# Side-chain replacements in a minibinder against a DinB-like protein

The target was a DinB-like domain-containing protein from Bacillaceae, and the chain used may represent a single domain of it.

Target sequence: MDHHEQVRQQLIKSVSGLSDEQLNTRAAKGSWTIAQVLEHLYLIETSIAAMIAHTVKHGESQPVEEKPIHLTVDRSKKVEAPDFARPDNRFFTRHELEEKLHQSRQRLRQITEQANPADLEAKSFPHPIFGPLNLKQWVEFVGYHEQRHLAQIEEIKAQLP

The site combined a helical surface, a cluster of histidines and the loops and short stretch of strand around them. The binder was a helical miniprotein of 63 residues.

Starting binder sequence: MSERFREGIERFLEPLFEPLKEEFSPEQIYQLFLAFMADYGIDPEEVRELVESFLKEKYRRRR

Here is the predicted structure of the unmutated complex.
Amino acid sequence: MDHHEQVRQQLIKSVSGLSDEQLNTRAAKGSWTIAQVLEHLYLIETSIAAMIAHTVKHGESQPVEEKPIHLTVDRSKKVEAPDFARPDNRFFTRHELEEKLHQSRQRLRQITEQANPADLEAKSFPHPIFGPLNLKQWVEFVGYHEQRHLAQIEEIKAQLP
Amino acid sequence: MSERFREGIERFLEPLFEPLKEEFSPEQIYQLFLAFMADYGIDPEEVRELVESFLKEKYRRRR
Repeated sequence: MDHHEQVRQQLIKSVSGLSDEQLNTRAAKGSWTIAQVLEHLYLIETSIAAMIAHTVKHGESQPVEEKPIHLTVDRSKKVEAPDFARPDNRFFTRHELEEKLHQSRQRLRQITEQANPADLEAKSFPHPIFGPLNLKQWVEFVGYHEQRHLAQIEEIKAQLP
Repeated sequence: MSERFREGIERFLEPLFEPLKEEFSPEQIYQLFLAFMADYGIDPEEVRELVESFLKEKYRRRR
């Protein structure tokens, strides 16, 4: 099983025992709620899938060096946005967030499964820290990014009343 | 805060716009751009006006 799929299973398992109230509880001043972290994961995955789809259709074949994207999990102790930059501050149910995450993952799978495998390795778009990543590495990045935020969710869970 | 910082952010945002505009509204793209900035430890308050200006230029209509 691919790493990003393994991380998604761990993510869903991590939140499956929580009530909707717990998902939306701000455990500490200035921190995200678990619901906000899940919404953020949906937004990032959805945008990466859109960029992969565009790059498959329009990108140039210019292979780039693989980058150490696994460092995405190691470089951030706590990656939190200020309050005004957080995802929507409304109440989210677990059902609606899991449906969103299912939809963004289905889109990522569909785009990568339908793409020519040579294009996934030969086409790229830039990451702000690593520089250009090929499309295969972008899919792997989704897993490492989600893994970093899973650790954030575990920290929030430990602080829930 | 510097001209180099602003140019770096715009260079990052430029390739993202065309793919996202096909699927997302201007408000959604604004939110996605801020989410990306937050993930990299960039204070969205420092870039909010830059992101707004970038999007206004992309959607600019002829008189």

In the starting model, the binder's first helix ran past target P126, P128, M51 and H54 and reached target R107. Its second helix lay against target L43, I44 and S47 and met the histidines H40, H145 and H149, while its third touched the target loop around F84. All structures and binding outcomes here were computed, reflecting the quality of a predicted interface without support from experiment.

Each candidate was made from the reference, meaning the best design up to that point, and compared with it. Replacements were carried forward only when the candidate became the new reference.

## L20A/P44D

The L20A/P44D candidate was a poorer predicted binder than the starting design. Binder L20, in the first helix, had rested on target S47, and binder P44, in the third, on target P82, F84 and A85. The candidate could not be placed reliably on the target. Shortening the leucine and bringing a charge up to a nonpolar loop were both plausible costs, but their effects could not be separated.

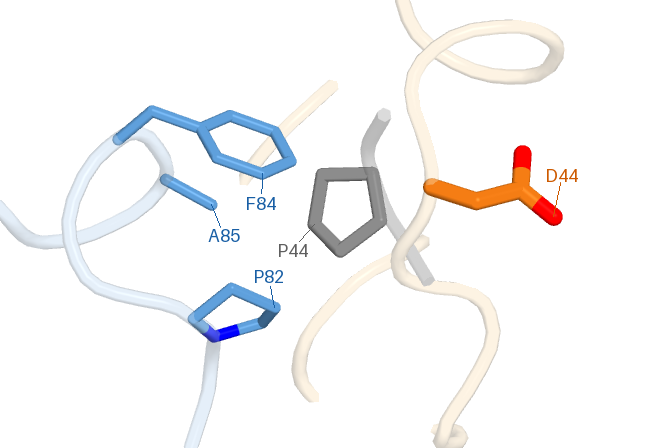
P44D laid onto the earlier design's pose, with the old side chain in gray, the new one in orange and target P82, F84 and A85 in blue. Here and below, any dashes link polar atoms that lie close in one sampled model; the description keeps to bonds found in a majority of the models.

## F24V/D39Y

Together, F24V and D39Y were predicted to weaken binding greatly. Binder F24, in the loop after the first helix, had lain against target T46. Binder D39, in the second helix, had hydrogen-bonded to target H40, H145 and H149 and formed a salt bridge with R148. No dependable pose emerged. Valine offered less reach than phenylalanine, and tyrosine lacked the compact carboxylate that seemed to suit this polar cluster.

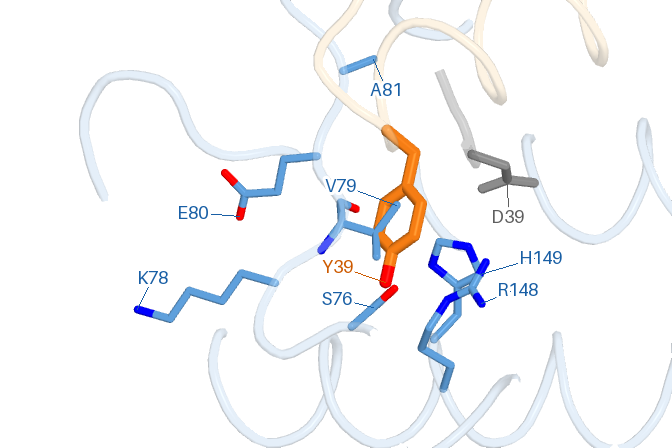
D39Y laid onto the earlier design's pose, near target V79, A81, R148 and H149.

## E23Q/F24G

E23Q/F24G gave a much poorer predicted binder. Binder E23, at the end of the first helix, had made a salt bridge with target R107, beside the contact of binder F24 with target T46. Glutamine removed the charge, and glycine removed the ring and probably loosened the loop. Either could have contributed, and the model was too uncertain to show new contacts.

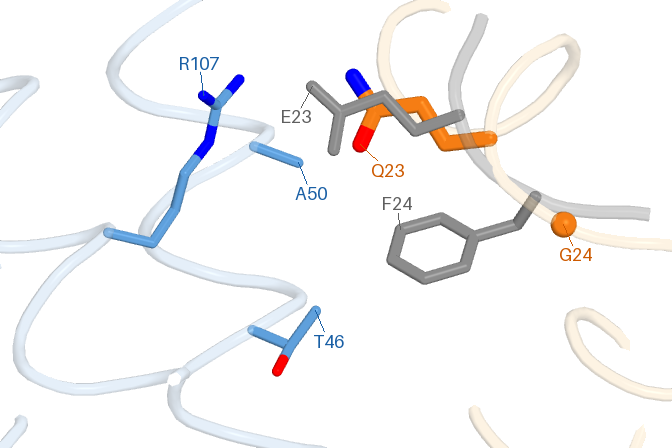
E23Q and F24G with target T46, A50 and R107.

## E23L/D39H

Predicted binding fell sharply with E23L/D39H. The pair removed the binder carboxylates that had faced target R107 and R148, and the candidate found no convincing placement. Leucine cannot form a salt bridge, and a mostly neutral histidine was probably a poor substitute for aspartate among the target's own histidines.

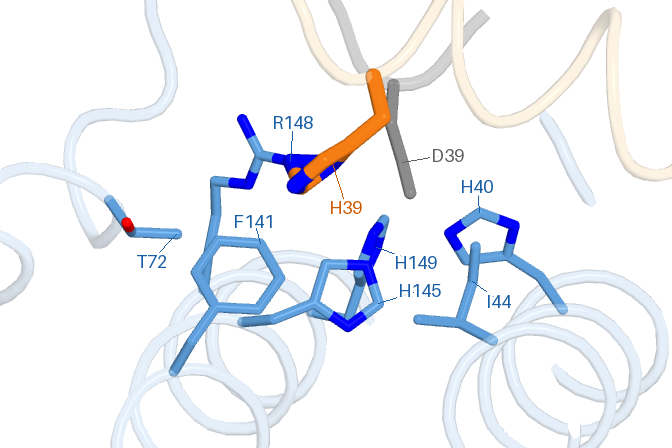
D39H among target H40, H145, R148 and H149.

## D39Y

On its own, D39Y was predicted to weaken binding severely. The aspartate's network with target H40, H145, H149 and R148 gave way to a model with no trustworthy pose. This replacement was therefore sufficient for a large loss without F24V, most likely because a bulky, neutral ring could neither fit the cluster nor pair with the arginine.

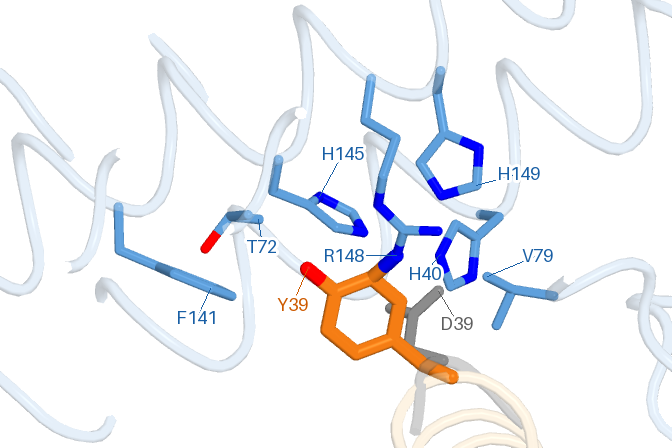
D39Y with target H40, F141, H145, R148 and H149.

## A38F

A38F left predicted binding essentially unchanged and was not kept. Binder A38, in the second helix, had touched target A81, and the phenylalanine held that contact while reaching target W32 and V79. There appeared to be room for a ring beside these loops, although the extra contact brought no clear benefit.

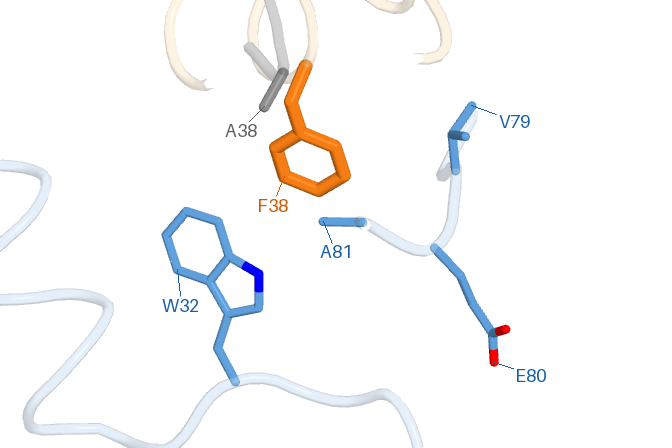
A38F beside target W32, V79, E80 and A81.

## P15K/P44G

The P15K/P44G candidate was a better predicted binder and became the reference. In the first helix, binder P15 had touched target P126, whereas K15 lay against both F125 and P126. Binder F12 and L16 also gained contact with target F125. In the third helix, G44 only grazed target F84, giving up the proline's packing on P82, F84 and A85, and binder A38 lost target A81.

Lysine's long aliphatic stem can lie along a ring, and removing a proline may have let the first helix settle against the target strand. Neither replacement was tested alone, however, so the gain belonged to the pair.

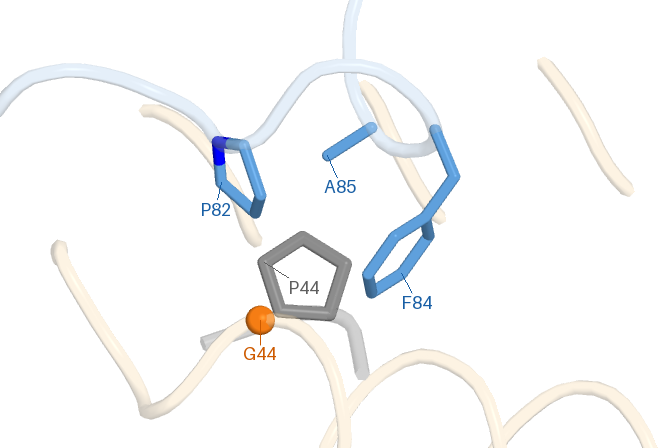
P44G beside target P82, F84 and A85.

## D39F/E45I

Against the new reference, D39F/E45I was predicted to bind far more weakly. Binder D39 had still engaged the target's histidine cluster and R148, while binder E45, in the third helix, had merely brushed target F84. The candidate had no reliable pose. By analogy with D39Y, the ring at position 39 was the likelier cause, though E45I may have added to the loss.

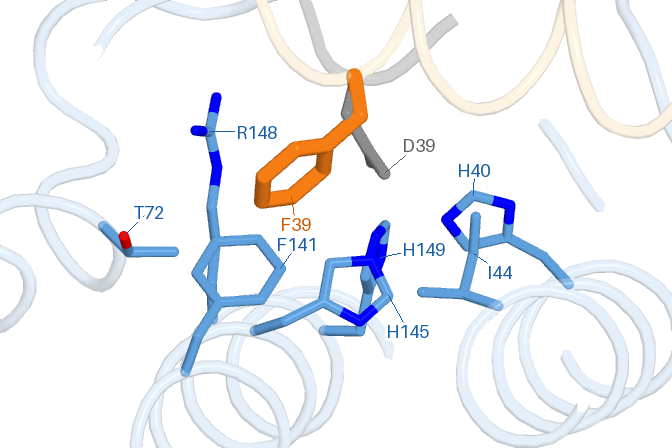
D39F with target H40, I44, H145, R148 and H149.

## F12L/R48Q

F12L/R48Q was predicted to weaken binding. Binder F12, in the first helix, had spanned target F125, P126 and P128, but leucine reached only P128. In the third helix, binder Q48 stayed on target F84 as the arginine had, and binder D43 joined it there. The reduced coverage at position 12 offered the more visible explanation, without excluding an effect of R48Q.

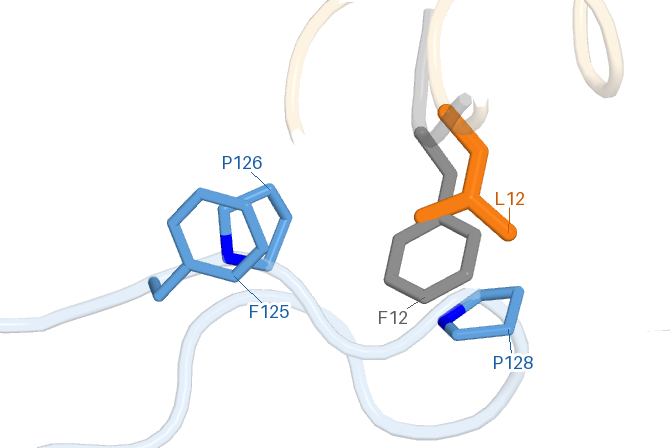
F12L against target F125, P126 and P128.

## E23V

The single replacement E23V produced a poorer predicted binder. The glutamate's salt bridge to target R107 disappeared, and valine made no persistent contact with the target. This suggested that the charge pair was useful, although a β-branched residue may also have suited the helix less well.

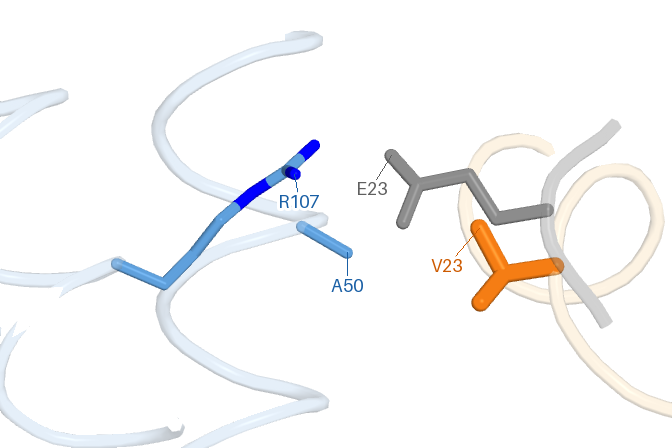
E23V near target A50 and R107.

## F24W

With F24W, binding was predicted to weaken. Tryptophan still lay on target T46, but binder L20 lost target S47 and binder E23 lost its salt bridge to target R107. The larger ring apparently kept its own contact at its neighbours' expense.

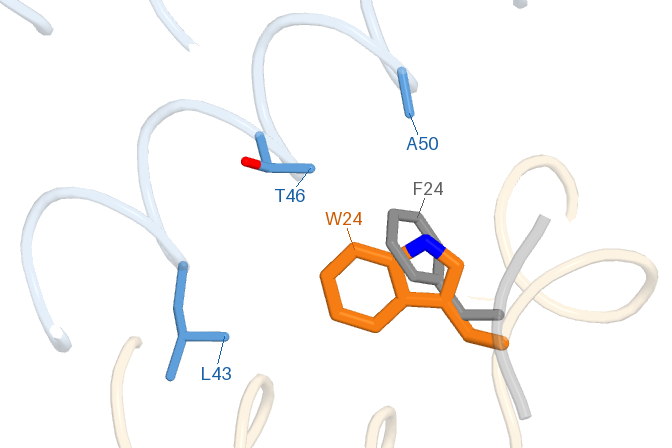
F24W beside target L43, T46 and A50.

## A35F

A35F made the design a far poorer predicted binder. Binder A35, in the second helix, had sat against target L43, and with phenylalanine there the complex could not be modelled with confidence. The methyl group probably occupied a gap too tight for a ring, unlike position 38 about a turn away.

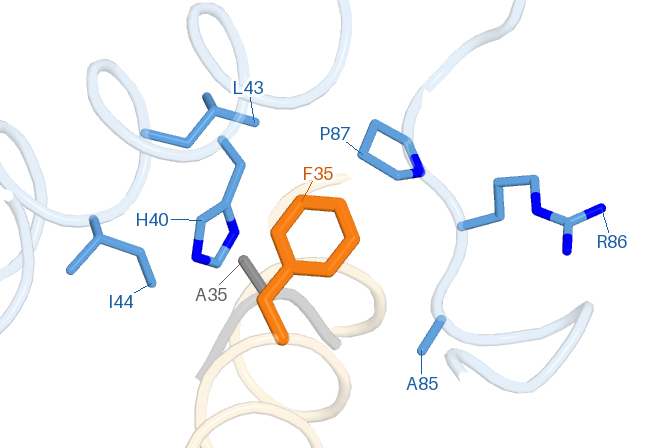
A35F with target H40, L43, I44 and A85.

## F5Y/F12H

Predicted binding declined with F5Y/F12H, both in the first helix. Binder F5 had only skimmed target I129, and tyrosine had no lasting contact. Binder H12 retained target P126 and P128 but lost F125. As with F12L, a smaller side chain left that target ring, which hinted at a preference for phenylalanine, though each had come with a second replacement.

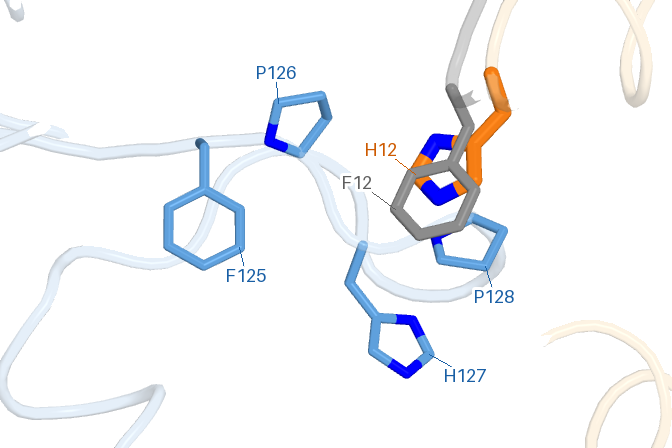
F12H against target F125, P126, H127 and P128.

## L20Q/F24Y

The combination L20Q/F24Y was predicted to weaken binding markedly. Binder L20 and F24 had covered target S47 and T46 respectively, and their replacements left the pose unresolved. Both added polar groups, which may have been costly to bury without suitable hydrogen-bond partners.

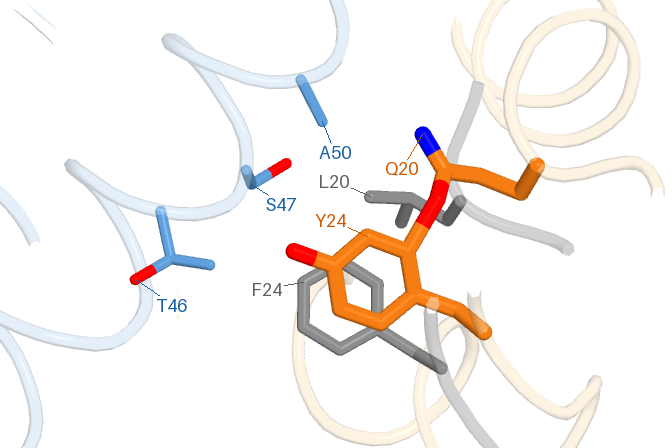
L20Q and F24Y with target T46, S47 and A50.

## A35K

A much poorer predicted binder resulted from A35K. Where alanine had touched target L43, lysine lay against target W32 and H40, and binder F12, K15 and L16 all lost target F125. Accommodating the long, charged chain seemed to disturb packing well beyond its own position. Together with A35F, this argued for a small residue here.

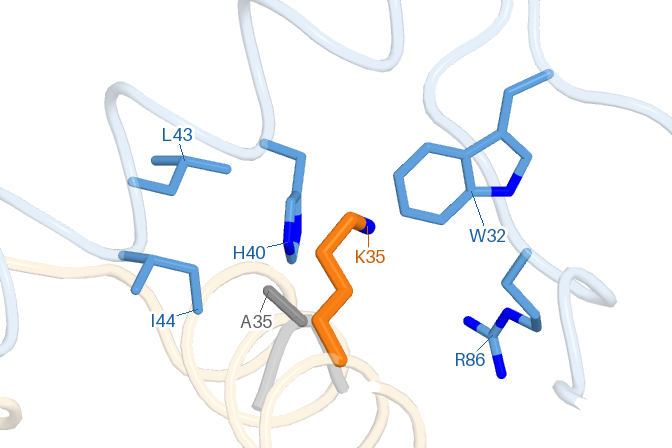
A35K among target W32, H40, L43, I44 and R86.

## L32H/F36R

L32H/F36R brought a large loss in predicted binding. In the second helix, binder L32 had rested on target L43, and binder F36 on target I44 and S47. The candidate had no credible placement. Polar and charged side chains probably matched this largely hydrophobic patch poorly, but their separate shares were unknown.

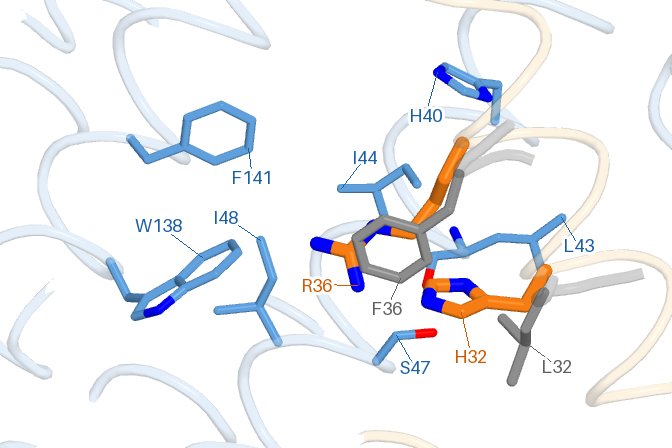
L32H and F36R laid onto the earlier design's pose, with target L43, I44, S47, I48 and W138.

## R48K

R48K was predicted to strengthen binding and joined P15K/P44G in the reference. Lysine lay against target F84 just as arginine had, keeping the positive charge, while binder F12 lost its contact with target P126. These contacts did not explain the improvement.

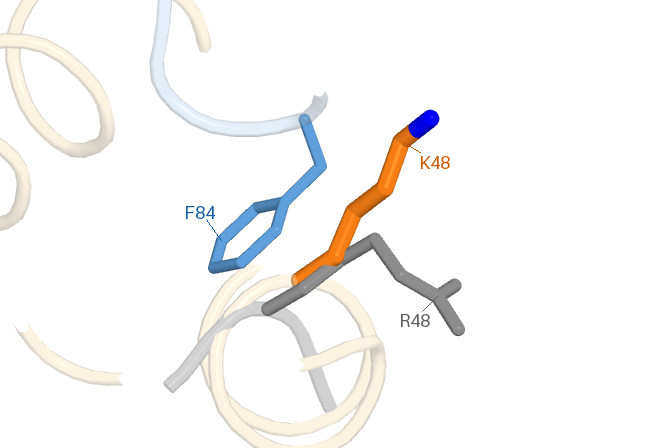
R48K beside target F84.

## P19A

P19A yielded a better predicted binder and was carried forward. Binder P19, in the first helix, had touched target M51 and H54. Alanine lay against target H54 and F125 and made a backbone hydrogen bond to H54. Binder L20 shifted from target S47 to A50 and M51, and binder F36 gained target W138, while binder L16 lost target F125 and binder Y40 lost target P128.

Alanine favors helices and restores the backbone amide hydrogen that proline lacks. It may have allowed a more regular helix, seating the neighbouring leucine on a more hydrophobic surface.

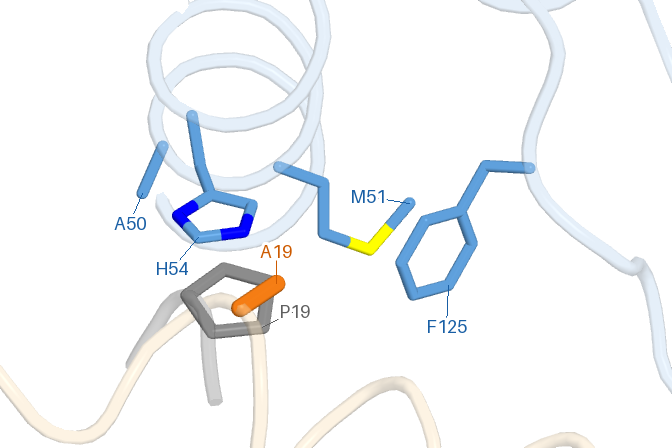
P19A with target A50, M51, H54 and F125.

## The P15K/P19A/P44G/R48K design

The best design overall carried P15K/P19A/P44G/R48K. It was a far better predicted binder than the starting design, and its interface was modelled with confidence.

Final binder sequence: MSERFREGIERFLEKLFEALKEEFSPEQIYQLFLAFMADYGIDGEEVKELVESFLKEKYRRRR

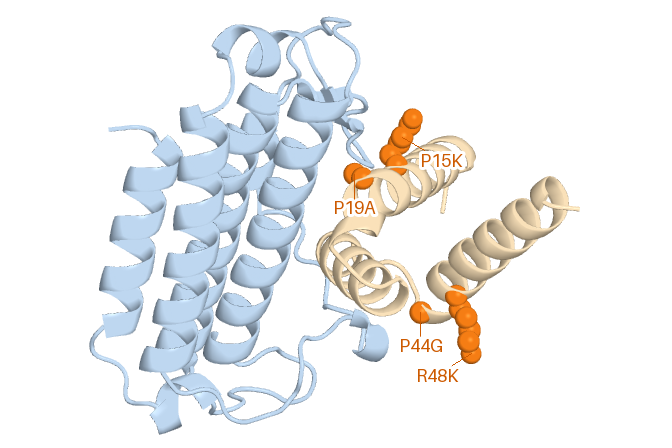
The whole final complex, with the target in pale blue, the binder in pale orange and the side chains that differ from the start as orange spheres.

## What the predictions favored at this site

The predictions favored an aspartate at binder position 39, facing target H40, H145, H149 and R148, and a small residue at position 35, against target L43. Every candidate with a ring at 39, or with a bulkier residue at 35, fared much worse. Glutamate at binder position 23 was also preferred, probably for its salt bridge with target R107.

Nonpolar side chains carried much of the remaining interface. In the final model, binder F12 lay on target F125 and P128, L16 on M51, L20 on A50 and M51, and F24 on T46 and A50. Along the second helix, binder L32 met target L43, F36 met I44, S47, I48 and W138, and Y40 hydrogen-bonded to H127. Smaller or more polar residues at binder positions 12, 20, 24, 32 and 36 were disfavored, although that evidence came entirely from paired replacements. Extra bulk did not help either, since tryptophan at 24 was predicted to weaken binding and phenylalanine at 38 made little difference.

Facing target H54, F125 and P126, the predictions favored helix-compatible residues over proline: alanine at binder position 19, and lysine at 15, which was tested only alongside glycine at 44. Lysine was preferred to arginine at binder position 48, for reasons the contacts left open. Overall, the favored binder kept its carboxylates opposite the target's arginines, its hydrophobic face intact and position 35 small.